An aromatic ring stands out at this site on the ribonuclease P protein component from Fusobacteriales: a phenylalanine on a strand, in a surface that mixes hydrophobic side chains with many lysines. The binder is a nanobody, numbered sequentially along its chain rather than by an antibody scheme.

Target: MNTLKKNGEFQNIYNLGNKYFGNYSLIFFNKNKLEYSRFGFIASKKVGKAFCRNRIKRLFREYIRLNINKINDNYDIIIVAKKKFGENIEDLKYKDIEKDLNRVFKNSKII

Starting nanobody: QVQLQESGGGLVQPGGSLRLSCAASGFTSDDFLMSWVRQAPGEGREWVSVITWETDITYYVDSVKGRFTIARDNVKNTLYLLMDSLKSDDTAVYYCAKEDETPTGRIQTYWGQGTQVTVSS

In silico complex, binder last:
């Protein structure tokens, strides 16, 4: 999995009009000029404490890892946790996040 | 009913500053984005900055990074764009936009009427 590695790359979304909501997530996406997609994962401090935010990011990474073969190439994608994710972290399992991100990625035509 | 009203535009010299405001009403939740979008004469719309309303995550287009700051006031339901070091290329109509999820997961966008910013030497 190729990741966006610097805050500058997270902030280099040159078309902020490309976005979609899920129940627990929001994505920003742009077509890139590479032969592969890159991923960034964001959980702000308002979503929860560090342990919660790290667990959220781990769930996002697991989704990408398990679904990488379905994801269209040539996209820079930032996946942002909604506050609702942190509020429900104790009840959410990977399958819930998979369902949410599948819907978001299909609506965005990334899958 | 979502209602958005921009204010604070005007004529300013290069290097000057302005603060745009967007008074907003009719919200039913906090789970949305607010954006500043500008359109110069003869050009398409450009999203300048976006803020996640609930979590305060901010984004900027490269041309305004370090000069513009998006901010919000949840008590007054007001969005701000603080513009410093203005350049002639910043001349445009600036729109406030609210971007909500529809039940089908699509984006519903509500637009204000815009406020003119003119940077002229």
């Amino acid at each position: 999995m190729n990741t966006l590695k610097k805050n500058g790359e997270f902030q280099n979304i040159y078309n902020l009009g490309n976005k979609y909501f899920g129940n627990y997530s929001l994505i920003f996406f742009n077509k890139n000029k590479l032969e592969y997609s890159r991923f960034g994962f964001i959980a702000s401090k308002k979503v929860g404490k560090a342990f919660c935010r790290n667990r959220i990011k781990r769930l996002f990474r697991e989704y990408i890892r398990l679904n990488i073969n379905k994801i269209n190439d040539n996209y820079d994608i930032i996946i942002v946790a909604k506050k609702k994710f942190g509020e429900n972290i104790e009840d959410l399992k990977y399958k819930d996040i998979e369902k949410d991100l599948n819907r978001v990625f299909k609506n965005s035509k990334i899958i | 009913q979502v209602q958005l009203q921009e204010s604070g535009g005007g004529l300013v010299q290069p290097g000057g500053s302005l603060r745009l405001s967007c008074a907003a009403s009719g919200f039913t939740s906090d789970d949305f984005l607010m954006s500043w979008v500008r359109q110069a004469p003869g050009e398409g719309r450009e999203w300048v900055s976006v803020i996640t309303w609930e979590t305060d995550i901010t984004y900027y287009v490269d041309s305004v990074k370090g000069r513009f700051t998006i901010a919000r006031d949840n008590v007054k339901n007001t969005l701000y764009l603080l513009m410093d070091s203005l350049k002639s290329d910043d001349t445009a109509v600036y729109y406030c936009a609210k971007e909500d999820e529809t039940p089908t997961g699509r984006i519903q966008t509500y637009w204000g009427q815009g406020t003119q910013v003119t940077v002229s030497s």

That phenylalanine is target F21. Each variant is compared with the parent sequence, the best design up to that point. All structures and outcomes are computed, and none is confirmed by experiment.

## Variant 1

What does V50Y+D56M do in CDR2?

Prediction: Predicted affinity falls sharply, and the variant cannot be placed reliably. In the parent sequence, binder V50 rests against target L16 and F28, while binder D56 pairs with target K46. Crowding by tyrosine or loss of the salt bridge could be responsible.

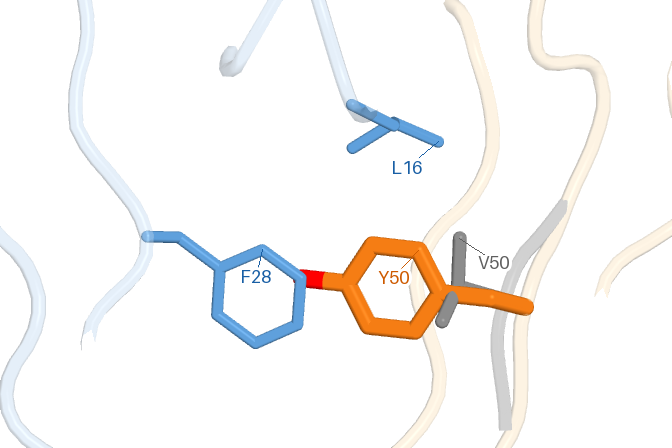
V50Y overlaid on the parent pose near target L16 and F28, with the old side chain gray, the new one orange and target residues blue. Here and below, any dashes link polar atoms that lie close in one sampled model; the text goes by what most predictions agree on, which may be fewer bonds.

## Variant 2

How does V50T+T55R+G105V fare?

Prediction: It ranks far worse, with no dependable pose. Threonine brings a hydroxyl to a hydrophobic contact, arginine puts positive charge near target K83, and valine adds bulk where binder G105 skims target Y20, F21 and R103. Any of these might contribute.

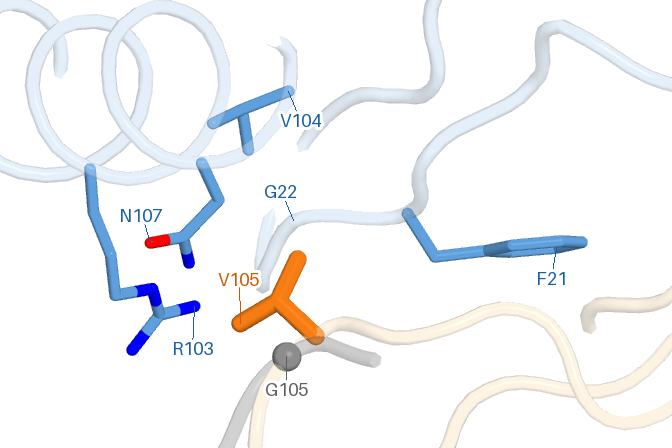
G105V beside target F21, R103 and N107.

## Variant 3

What follows from E101P+T104A in CDR3?

Prediction: Predicted affinity rises greatly, and this becomes the parent sequence. Binder P101 stays against target F21 but gives up glutamate's salt bridge to target K82, while binder A104 loses a backbone hydrogen bond to target N107. New hydrogen bonds link binder E54 to the target K83 backbone, and the binder P103 backbone to target R103. Proline may steady the loop, though neither swap is tested alone.

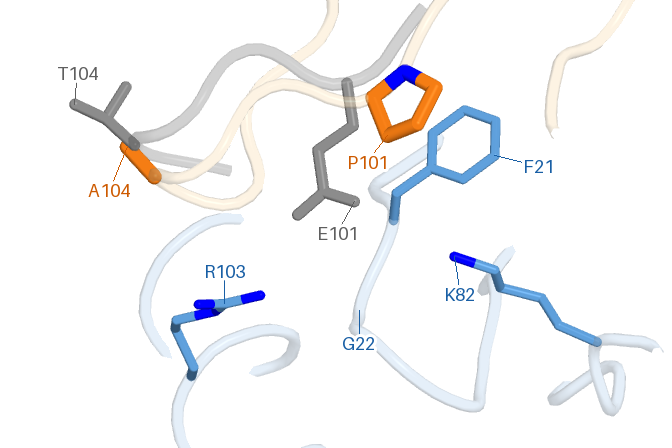
E101P+T104A with target F21, K82 and R103.

## Variant 4

What happens when I107A shortens a CDR3 side chain?

Prediction: The swap is predicted to improve binding and is kept. Binder I107 leans on target K19 and F21, whereas alanine only grazes F21. Elsewhere, binder D31 gains contact with target K82, binder L33 reaches target F28, and the binder T55 backbone bonds to target S44. Less bulk may let the rest of the interface settle.

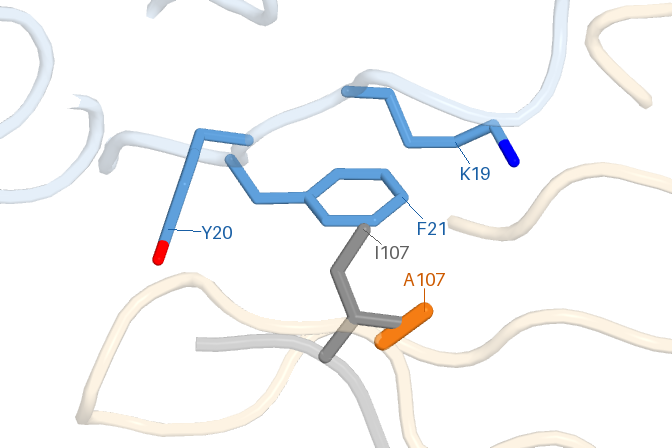
I107A near target K19, Y20 and F21.

## Variant 5

Where does V50Y+E54M+T55I rank?

Prediction: It ranks far worse, and its placement is uncertain. Methionine cannot reproduce the hydrogen bond from binder E54 to the target K83 backbone. Isoleucine might disturb binder T55's backbone bond to target S44, and tyrosine again enlarges binder position 50. Their effects cannot be separated.

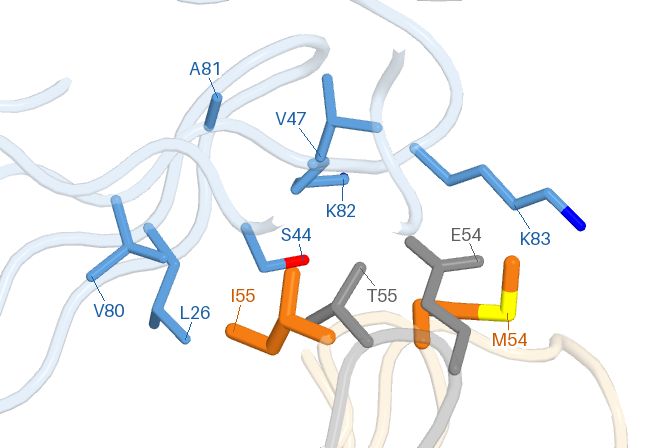
E54M+T55I among target S44, V80, K82 and K83.

## Variant 6

What does L33S+T52R do across CDR1 and CDR2?

Prediction: The pair is predicted to impair binding severely, leaving no trustworthy pose. Binder L33 lies against target K19, F21 and F28, a patch that small, polar serine would probably cover poorly. Arginine also introduces a long, charged side chain where binder T52 just reaches target L26.

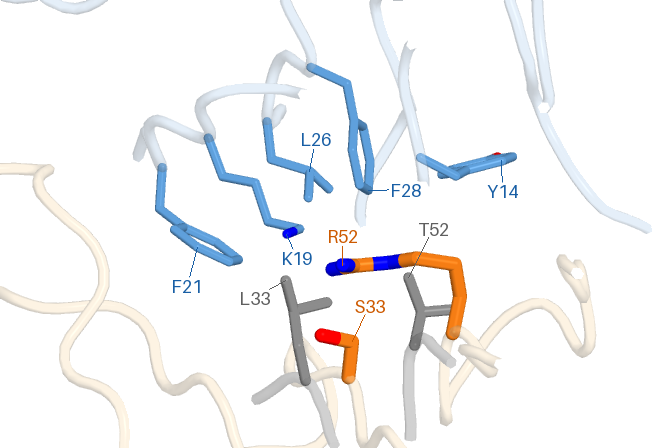
L33S+T52R facing target K19, F21, L26 and F28.

## Variant 7

How does E54D+D100E+A104T compare?

Prediction: It ranks better, and all three swaps carry forward, returning binder position 104 to threonine. Binder D54 still bonds to the target K83 backbone, and binder E100 remains at the fringe of target F21. The backbone at binder position 104 bonds to target N107 in both parent and variant. These similar contacts do not explain the gain.

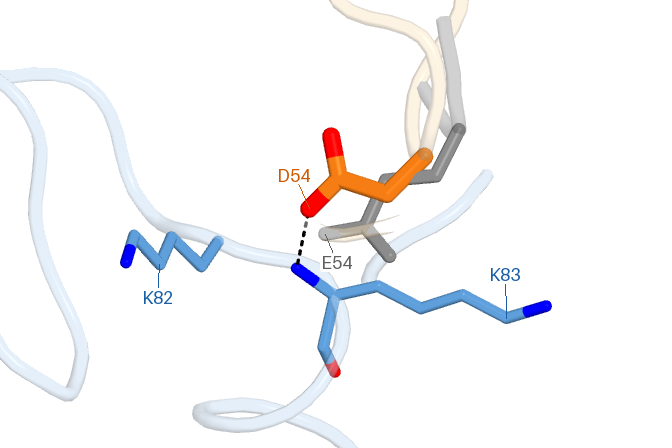
E54D next to target K82 and K83.

## Variant 8

What does one added methyl group, G105A, do?

Prediction: Predicted affinity falls. Alanine preserves glycine's backbone-to-backbone hydrogen bond with target F21 and adds contact with target Y20, but binder Y59 loses target I13. A side chain here may shift how the nanobody sits.

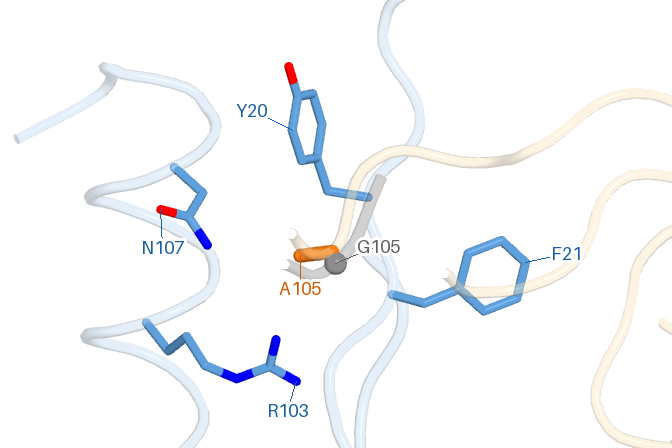
G105A alongside target Y20, F21, R103 and N107.

## Variant 9

How does the polar swap G105S fare?

Prediction: It ranks worse, so glycine stays. Serine adds hydrogen bonds to target R103, N107 and the F21 backbone. However, binder W47 loses target G17, and binder Y59 loses target I13 and L16. As with alanine, local gains seem to come at the expense of fit elsewhere.

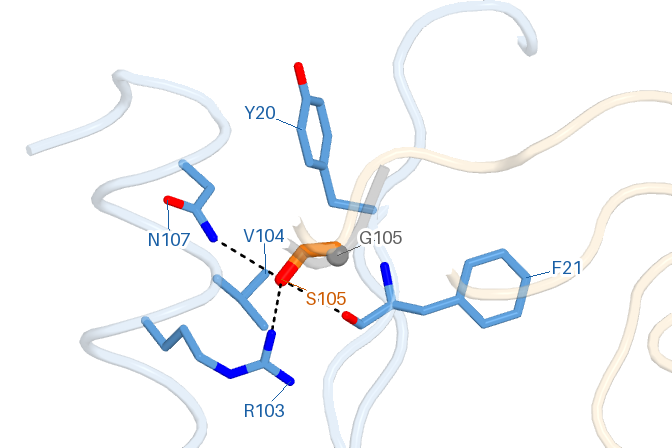
G105S with target Y20, F21, R103 and N107.

## Variant 10

What is the effect of Y59I+E100M?

Prediction: Predicted affinity is about unchanged, and the parent sequence stands. Binder I59 retains tyrosine's contacts with target L16 and F28, though not I13, and binder position 100 still only brushes target F21. An aliphatic side chain may be enough for the L16 and F28 patch.

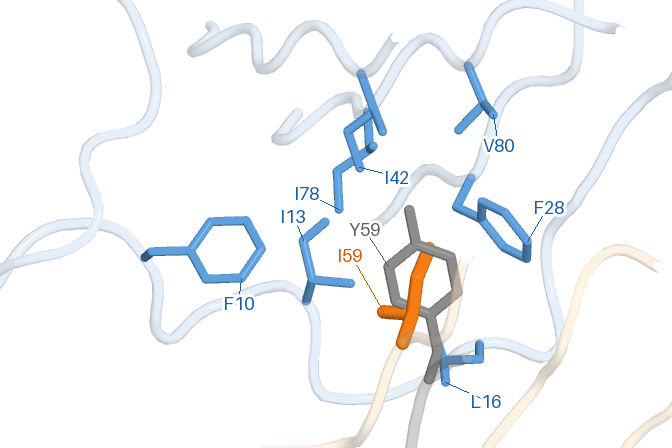
Y59I near target I13, L16 and F28.

## Variant 11

Where does T52I+P101A rank?

Prediction: It ranks worse. Binder I52 makes fuller contact with target L26 and binder A101 still meets target F21, while binder Y59 loses target I13. Losing proline's rigidity or threonine's small polar side chain could outweigh the added packing.

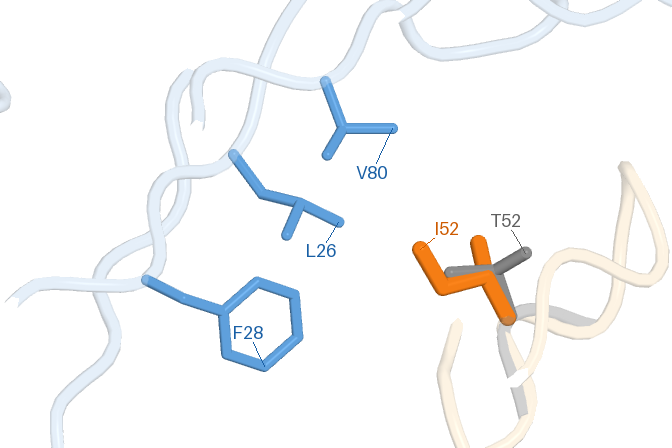
T52I beside target L26, F28 and V80.

## Variant 12

What follows from D30E+D56I+E99P?

Prediction: Predicted affinity falls steeply, and no reliable arrangement emerges. The parent sequence has salt bridges from binder D56 to target K46 and from binder E99 to target K19. Removing both acids plausibly weakens the match to this basic surface, and proline may also distort CDR3.

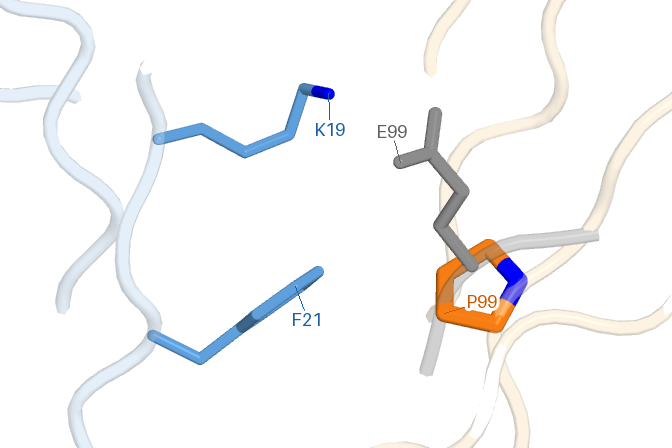
E99P overlaid on the parent pose near target K19 and F21.

## Variant 13

What does D30E do alone?

Prediction: It ranks about level and is not adopted. Binder D30 hardly reaches target K83, whereas the longer glutamate forms a salt bridge with it, to no evident benefit. This suggests that the previous variant's drop comes from its other swaps.

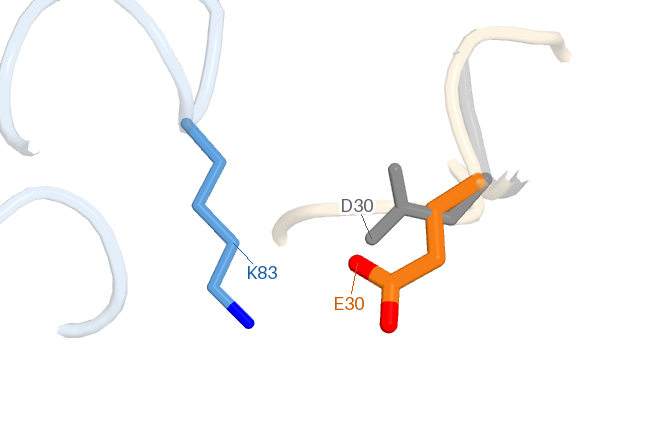
D30E and target K83.

## Variant 14

How does D30W+R106L compare?

Prediction: It is predicted to impair binding greatly. Binder W30 finds no stable partner on the target. Binder L106 still lies against target Y20 but lacks arginine's hydrogen bond to it. That bond may matter, as may the acid lost near target K83.

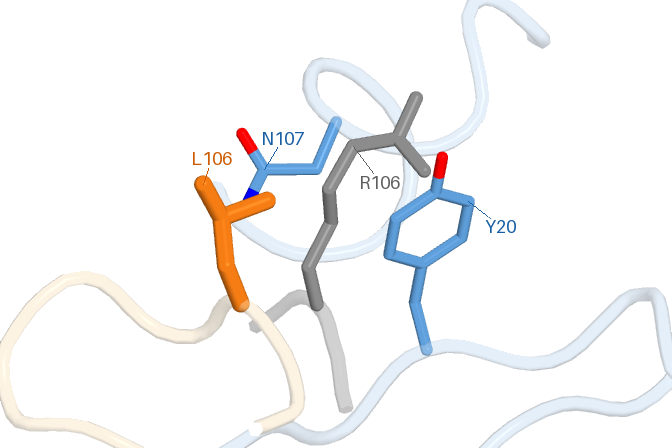
R106L with target Y20 and N107.

## Variant 15

What happens with T55Y+P103E?

Prediction: It ranks far worse. Binder Y55 contacts target K82 in place of K46 and K83, and binder E103 loses proline's backbone hydrogen bond to target R103. Binder W47 and V50 both leave target L16, suggesting a disturbance well beyond the swapped positions.

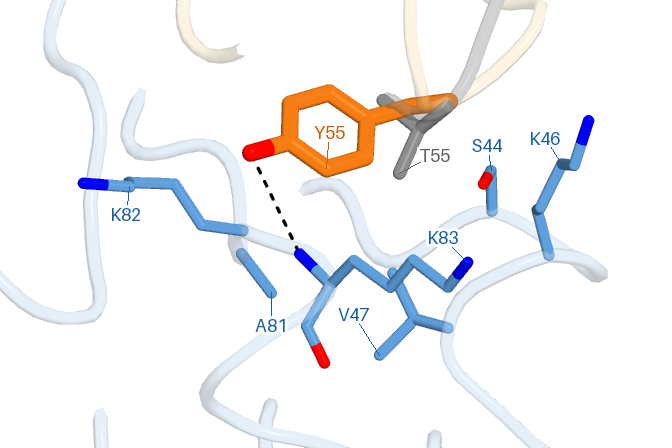
T55Y among target S44, K46, K82 and K83.

## Variant 16

What is the effect of T52D+P103R+R106E?

Prediction: Predicted affinity falls. Binder D52, like threonine, makes only glancing contact with target L26. Binder position 103 loses its backbone bond to target R103, and binder E106 touches target Y20 without a hydrogen bond. Binder W47 and V50 again lose target L16, so several losses may contribute.

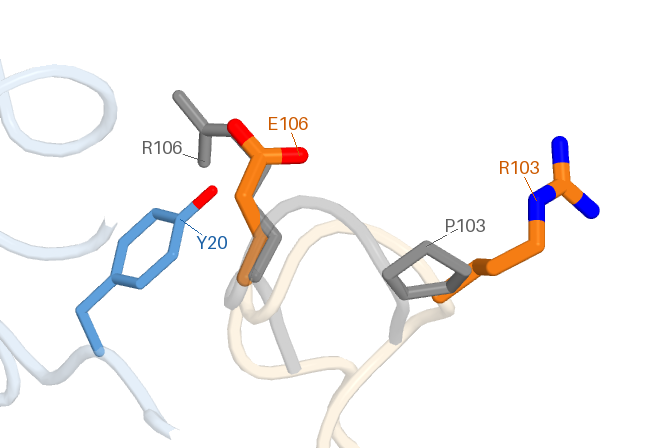
P103R+R106E near target Y20.

## What the predictions favor

Variant 7 is the best of the series and ranks far better than the start, from which it differs by E54D+D100E+E101P+I107A.

Its sequence: QVQLQESGGGLVQPGGSLRLSCAASGFTSDDFLMSWVRQAPGEGREWVSVITWDTDITYYVDSVKGRFTIARDNVKNTLYLLMDSLKSDDTAVYYCAKEEPTPTGRAQTYWGQGTQVTVSS

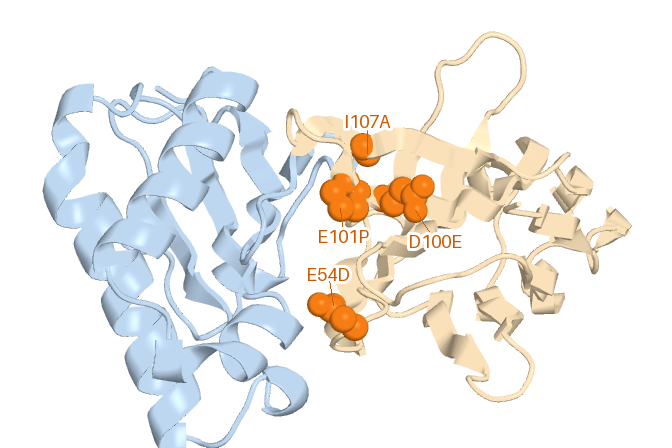
The whole final complex, with the target pale blue, the binder pale orange and side chains that differ from the start as orange spheres.

The predictions favor a hydrophobic center, with binder L33 against target K19, F21 and L26, and binder W47, V50 and Y59 around target L16. Isoleucine appears tolerable at position 59. Around this center, binder acids meet target lysines: D31 with K82 and K84, D54 with the K83 backbone, D56 with K46, and E99 with K19.

In CDR3, the favored pattern is binder P101 against target F21, backbone bonds from binder P103 and T104 to target R103 and N107, and binder R106 bonded to target Y20. The clearest evidence, from single swaps, supports small residues: glycine at binder position 105 and alanine rather than isoleucine at 107.

The predictions disfavor bulkier residues at binder positions 50, 52 and 55, removal of the lysine-facing acids, and replacement of binder L33, P103 or R106, although these warnings rest on combined swaps. An added hydrogen bond or salt bridge does not by itself raise predicted affinity, so each is best weighed against the fit of the whole interface.